Student: What is the starting design, and how does it sit?

Tutor: It is an 88-residue helical minibinder against a DUF1488 family protein from Pararobbsia.

Target: MNITLSTEPTLSGDGQFLEFVADVDGREVRCALARKALEMWFWVPPEAEQQRLTRAYLDGRKRIAVALERRIVKQHVEPVVLKSEHFSG

Starting binder: SQQVVEQLEILVEQYDIIMRYFKEGLSLKDLKYLYKKYVAHIQKAEQKHQQLLQQGNQENKEEIEELLKKVKGFAKKMLEVIEEAEQQ

Here is the predicted structure of the unmutated complex.
């Protein structure tokens, strides 16, 4: 499975998700990454602004792609949501 | 023991990212927060390593100990940066 994550995520209106698009085997999949996951697993301090969240997302794209691959087989409805639990062992 | 290696490899990568955050304007307060979290993760990984050794599991022992030395060095450098910034 070939997954490429977009480089221009956007913060949701409630600020609780970083929204992005993934190319999964040539098909665009709408996705959302919880702010709490970025805080817990991607070393984002609490209440960080969008710029910091975006930086953490870009730096962590490899880990996010791995989590997304696992999640896609379990969630069939878009947006595919990645939460803190999807990154813990 | 592979899980411990993976946790420590994440910490190795995170040092450069955290220091880049500080260079890009992360507050000293937030750097201190990330430092404390960094140290806590080192301690957890070291505790798990010691538990595996007590159980007789020496898988990846040399790699884990080398990684522990490296991440502890990064934590020390991070603390030095914090202390230097506090004097200014």
């Amino acid at each position: 499975m070939n997954i490429t994550l977009s480089t221009e995520p956007t913060l949701s209106g409630d600020g609780q998700f970083l929204e992005f698009v993934a190319d999964v085997d040539g098909r665009e999949v709408r996705c959302a990454l919880a702010r709490k996951a970025l805080e817990m697993w991607f070393w984002v301090p609490p209440e960080a602004e969008q710029q910091r969240l975006t930086r953490a997302y870009l730096d962590g794209r490899k880990r996010i792609a791995v989590a997304l691959e696992r999640r896609i087989v379990k969630q069939h409805v878009e947006p595919v949501v990645l939460k803190s639990e999807h990154f813990s062992g | 023991s592979q899980q411990v290696v993976e946790q420590l490899e994440i910490l190795v990568e995170q040092y450069d990212i955290i220091m880049r955050y500080f260079k890009e304007g992360l507050s000293l307060k937030d750097l201190k927060y990330l430092y404390k979290k960094y140290v806590a993760h080192i301690q957890k990984a070291e505790q798990k390593h010691q538990q595996l050794l007590q159980q007789g599991n020496q898988e990846n022992k040399e790699e884990i100990e080398e990684l522990l030395k490296k991440v502890k060095g990064f934590a020390k450098k991070m603390l030095e940066v914090i202390e230097e910034a506090e004097q200014q």

Its first two helices surround the target's Trp43, in a loop. Helix 1 also forms salt bridges with the target's Arg52, Arg55 and Asp59, while helix 2 lies against the target's Pro45 and Pro46. All structures and binding effects here come from computer modelling, not measurement.

Student: Does Asp30Met reduce the binder's affinity?

Tutor: Yes, predicted affinity falls. Asp30, in helix 2, rests against the target's Pro45. The mutant has no reliable pose, so the cause is unclear.

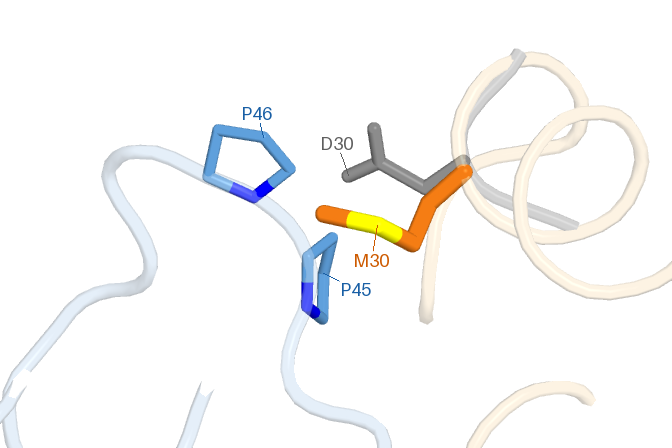
Asp30Met overlaid on the earlier pose near target Pro45 and Pro46, with the old side chain gray, the new orange and target residues blue. These views use one predicted model apiece and draw its polar contacts as dashes; only those that persist from model to model count as bonds in the text.

Student: Predict the consequence of Leu26Phe with Lys37Ser.

Tutor: Probably weaker engagement. Loop residue Leu26 only grazes the target, but Lys37 hydrogen-bonds to the backbone of target Glu39 and Met40. Serine may be too short for that, though the placement is uncertain and either mutation could be responsible.

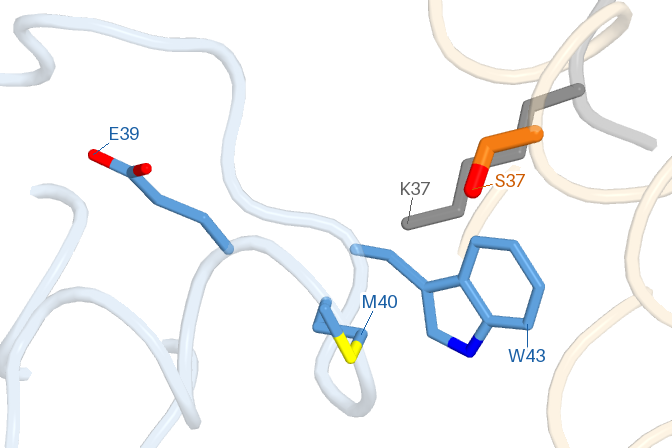
Lys37Ser with target Glu39, Met40 and Trp43.

Student: So if I introduce Leu11Ile, does binding go down?

Tutor: Yes, it is predicted to drop. Leu11, in helix 1, lies against target Trp43. Isoleucine branches nearer the backbone and may fit less well, but no dependable pose shows this.

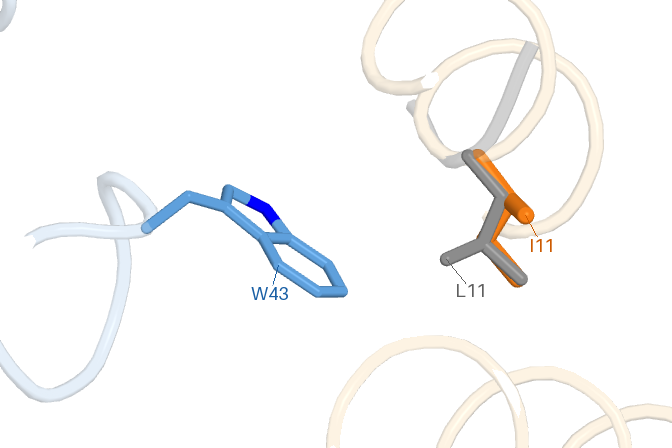
Leu11Ile beside target Trp43.

Student: Does Ala45Arg cost us anything?

Tutor: No, it gains predicted binding and becomes the baseline, the design to beat. Ala45, in helix 2, has no steady contact, whereas arginine just reaches target Trp41, Ser88 and Gly89. The binder's Gln14 and Tyr21 also gain hydrogen bonds, so the benefit may be partly indirect.

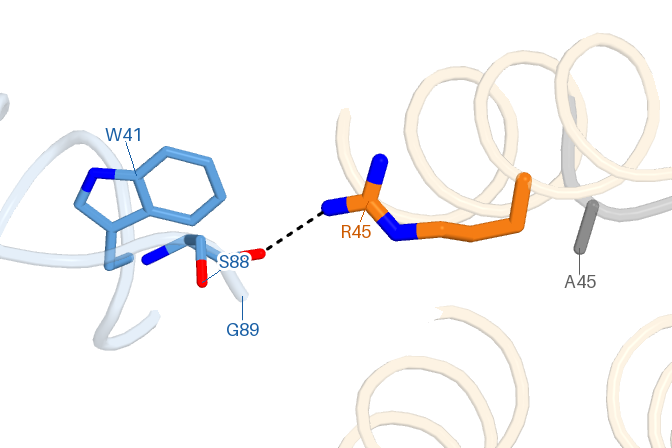
Ala45Arg with target Trp41, Ser88 and Gly89.

Student: Does Arg45Leu reduce affinity?

Tutor: Yes, in the prediction, and the pose becomes uncertain. Leucine is shorter and cannot hydrogen-bond through its side chain, which may matter near the target's C-terminus.

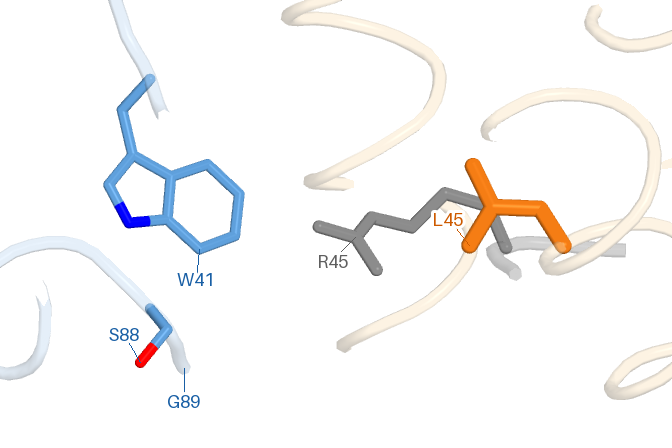
Arg45Leu with target Trp41, Ser88 and Gly89.

Student: What do you predict for Asp30Asn with Tyr33Ser?

Tutor: Probably much weaker engagement, with no settled pose. Both original residues touch target Pro45, and Tyr33 also covers Pro46. Aromatic rings pack well on prolines, but losing the ring can't be separated from losing the charge.

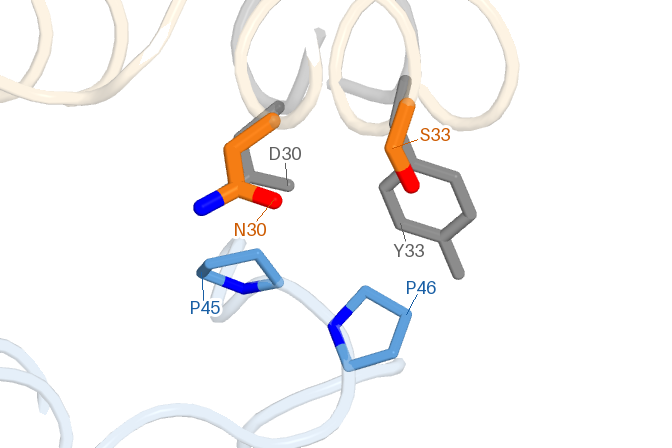
Asp30Asn and Tyr33Ser near target Pro45 and Pro46.

Student: If I introduce Gln7Arg and His41Pro, does binding go down?

Tutor: Yes, predicted binding drops sharply, leaving no trustworthy pose. Gln7 hydrogen-bonds to the backbone of target Ser88, and the binder's His41 contacts target Trp41 and Trp43. Proline may disrupt helix 2, though either mutation could contribute.

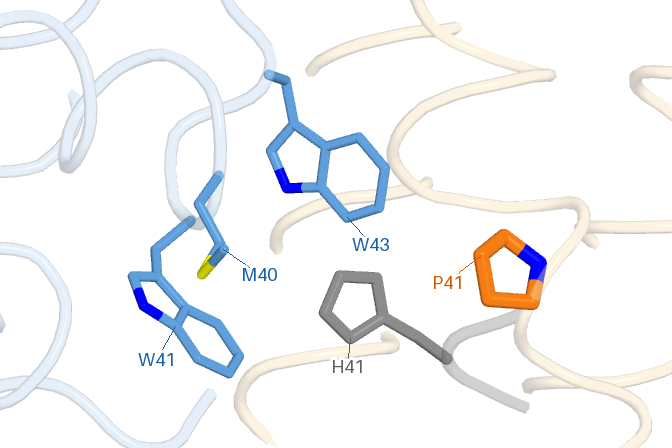
His41Pro overlaid on the earlier pose, with target Met40, Trp41 and Trp43.

Student: Does Glu24Asp cost us anything?

Tutor: No, predicted binding holds, and the baseline keeps Glu24. This helix 1 glutamate pairs with target Arg52 and Arg55. The shorter aspartate retains only Arg55, which seems enough alongside small gains elsewhere.

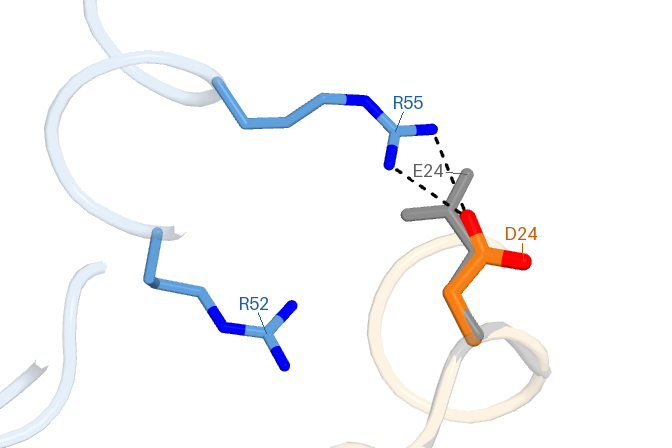
Glu24Asp with target Arg52 and Arg55.

Student: Does Leu34Phe reduce affinity?

Tutor: No, it raises predicted affinity and joins the baseline. Leu34, in helix 2, touches target Trp43, while phenylalanine spans Trp43, Val44 and Pro45. The broader nonpolar surface plausibly outweighs contacts lost elsewhere, including the binder's Leu11 against that tryptophan.

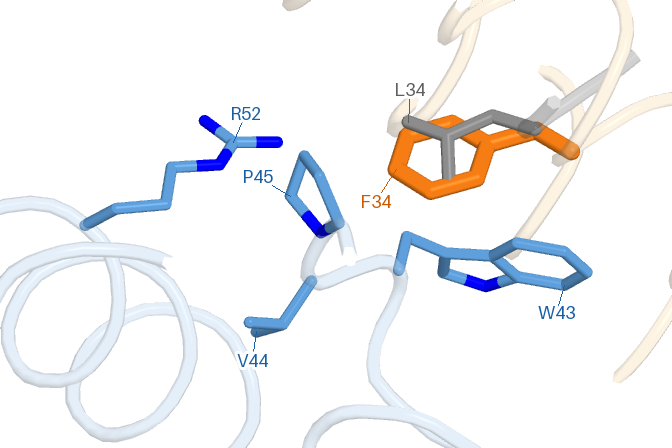
Leu34Phe with target Trp43, Val44, Pro45 and Arg52.

Student: Predict the consequence of Asp30Pro.

Tutor: Probably far weaker engagement, without a reliable pose. Proline may distort the backbone beside target Pro45. Every replacement so far also removes the negative charge, which could matter.

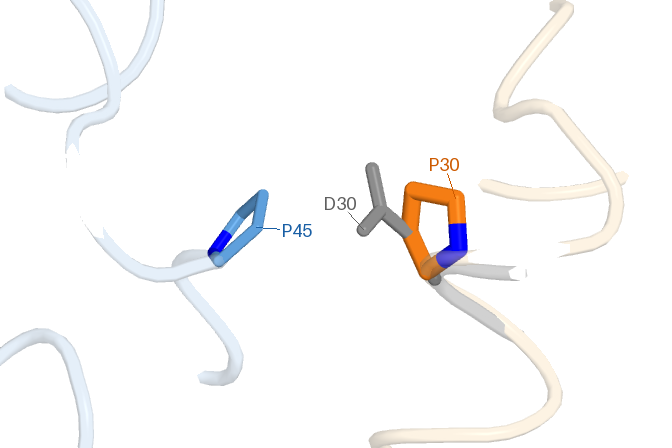
Asp30Pro beside target Pro45.

Student: So with Tyr38Thr, does binding go down?

Tutor: Yes, steeply in the model. Tyr38, in helix 2, lies against target Trp43. The mutant's placement is uncertain, but little threonine presumably can't replace the ring's surface.

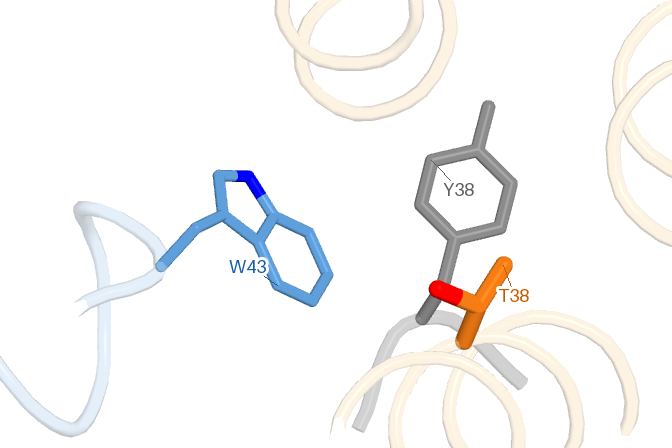
Tyr38Thr beside target Trp43.

Student: Does Gln7Leu cost us anything?

Tutor: Yes, much predicted binding is lost, along with a clear pose. Leucine's side chain cannot make glutamine's hydrogen bond to target Ser88, so this part of helix 1 may prefer a polar group.

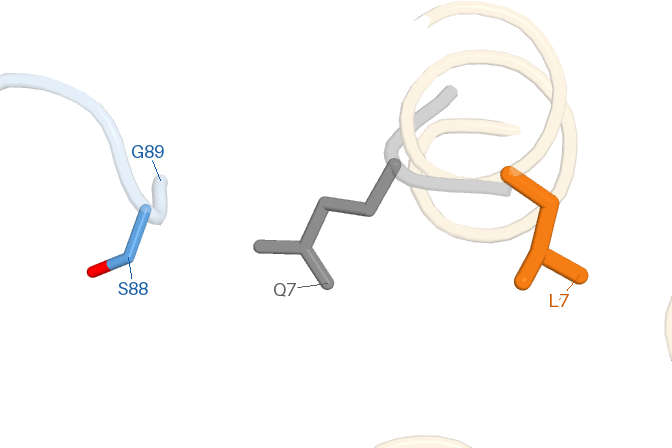
Gln7Leu overlaid on the earlier pose, near target Ser88 and Gly89.

Student: Does Phe34His reduce affinity?

Tutor: Yes, predicted affinity falls greatly, and no pose is convincing. Histidine keeps a ring but is smaller and more polar, probably a poor match for target Trp43, Val44 and Pro45.

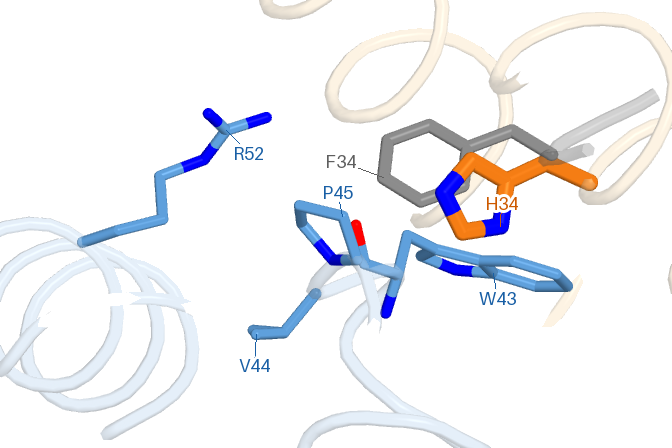
Phe34His with target Trp43, Val44, Pro45 and Arg52.

Student: What do you predict for Gln14Arg?

Tutor: Probably much weaker engagement. Gln14, in helix 1, rests on target Trp43. With no dependable pose, I can only infer crowding or repulsion from target Arg63 nearby.

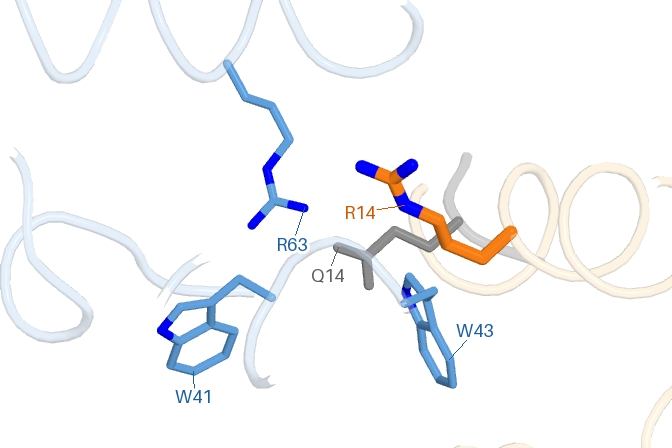
Gln14Arg with target Trp41, Trp43 and Arg63.

Student: And if I introduce Gln14Asp, does binding go down?

Tutor: No, predicted binding rises greatly, giving a new baseline. Aspartate keeps the contact with target Trp43, adds a hydrogen bond to it and forms a salt bridge with Arg63. Charge matching would explain both mutants here. The binder's Glu6 and Glu13 also gain salt bridges to target Arg70 and Lys62, respectively, while Gln7 loses its hydrogen bond.

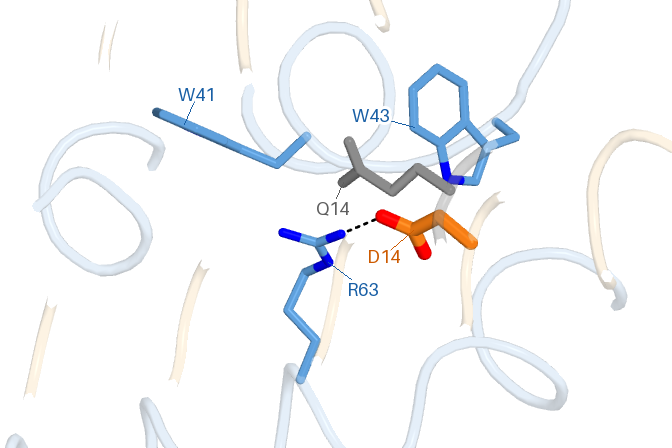
Gln14Asp with target Trp41, Trp43 and Arg63.

Student: Do Lys37Met and His41Leu together cost us anything?

Tutor: Yes, the predicted loss is large. Both replacements still pack against the target, but Lys37's hydrogen bonds to the backbone of target Glu39 and Phe42 disappear, as does His41's to target Met40. Neighboring contacts go too. Packing alone seems insufficient, though neither mutation is tested separately.

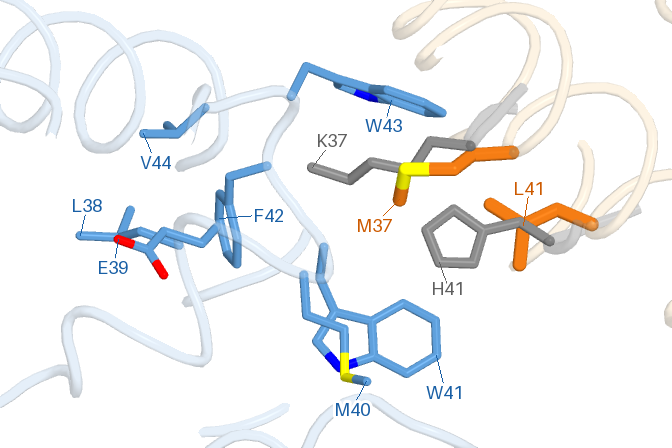
Lys37Met and His41Leu along target residues Leu38 to Val44.

Student: Does Tyr35Leu with Val71Leu reduce affinity?

Tutor: No, predicted affinity rises, and both are kept. Neither position, in helices 2 and 3, steadily touches the target before or after. The binder's Ile10 gains contact with target Lys62 and its Arg45 loses target Trp41, but contacts don't really explain the gain. Internal packing might.

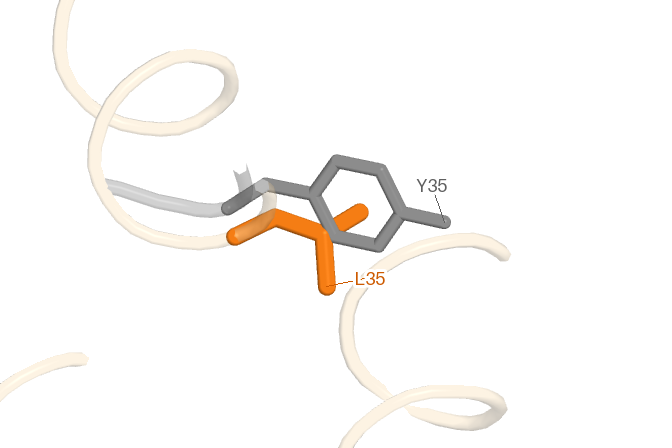
Tyr35Leu, with no target residue close enough to draw.

Student: Predict the consequence of Gln7His.

Tutor: Probably no change, so Gln7 stays. In this baseline it only brushes the target, and histidine, also polar, likewise just skims target Phe87 and Gly89.

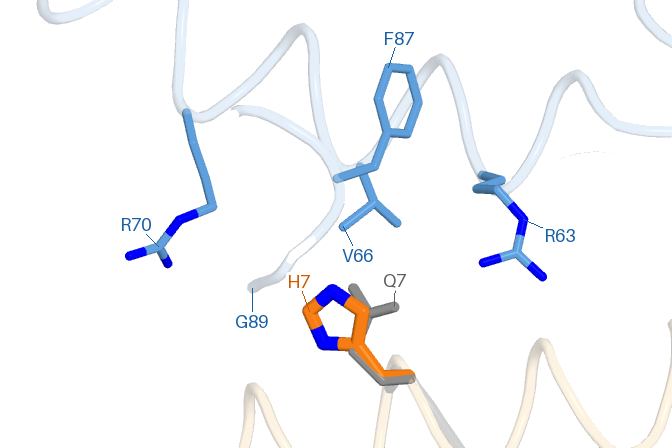
Gln7His with target Arg63, Val66, Arg70, Phe87 and Gly89.

Student: Which design is best overall?

Tutor: The one carrying Gln14Asp, Leu34Phe, Tyr35Leu, Ala45Arg and Val71Leu. Its predicted binding is far better than the start's, and its interface is modelled with confidence.

Final binder: SQQVVEQLEILVEDYDIIMRYFKEGLSLKDLKYFLKKYVAHIQKREQKHQQLLQQGNQENKEEIEELLKKLKGFAKKMLEVIEEAEQQ

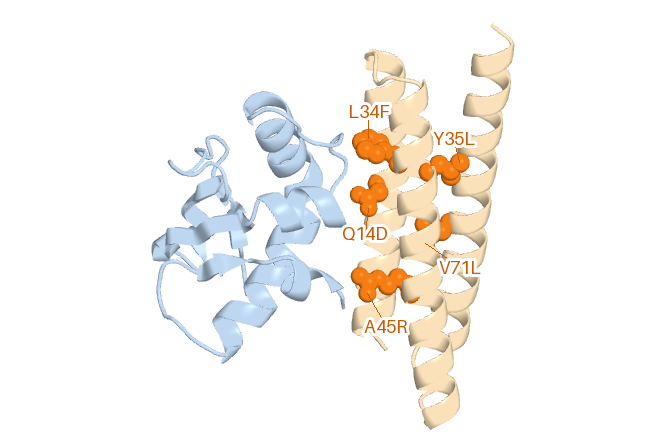
The final complex, with the target pale blue, the binder pale orange and side chains that differ from the start as orange spheres.

Student: So what does this target want from a binder?

Tutor: The predictions favor enclosing the target's Trp43, with large aromatic side chains at binder positions 34 and 38 and an aspartate at 14 that also pairs with target Arg63. Acidic residues at binder positions 6, 13 and 24 complement the target's other basic residues, and either acid serves at 24.

Along helix 2, they favor keeping Lys37 and His41, which can hydrogen-bond to target backbone, and Asp30 and Tyr33 by the target's prolines, although the evidence for 33, 37 and 41 comes from paired mutations. Arginine suits binder position 45, where it finally bonds to the backbone of target Phe87 and Ser88.

They disfavor positive charge at binder position 14, histidine at 34, a small residue at 38, leucine at 7 or 45, isoleucine at 11, and proline in helix 2.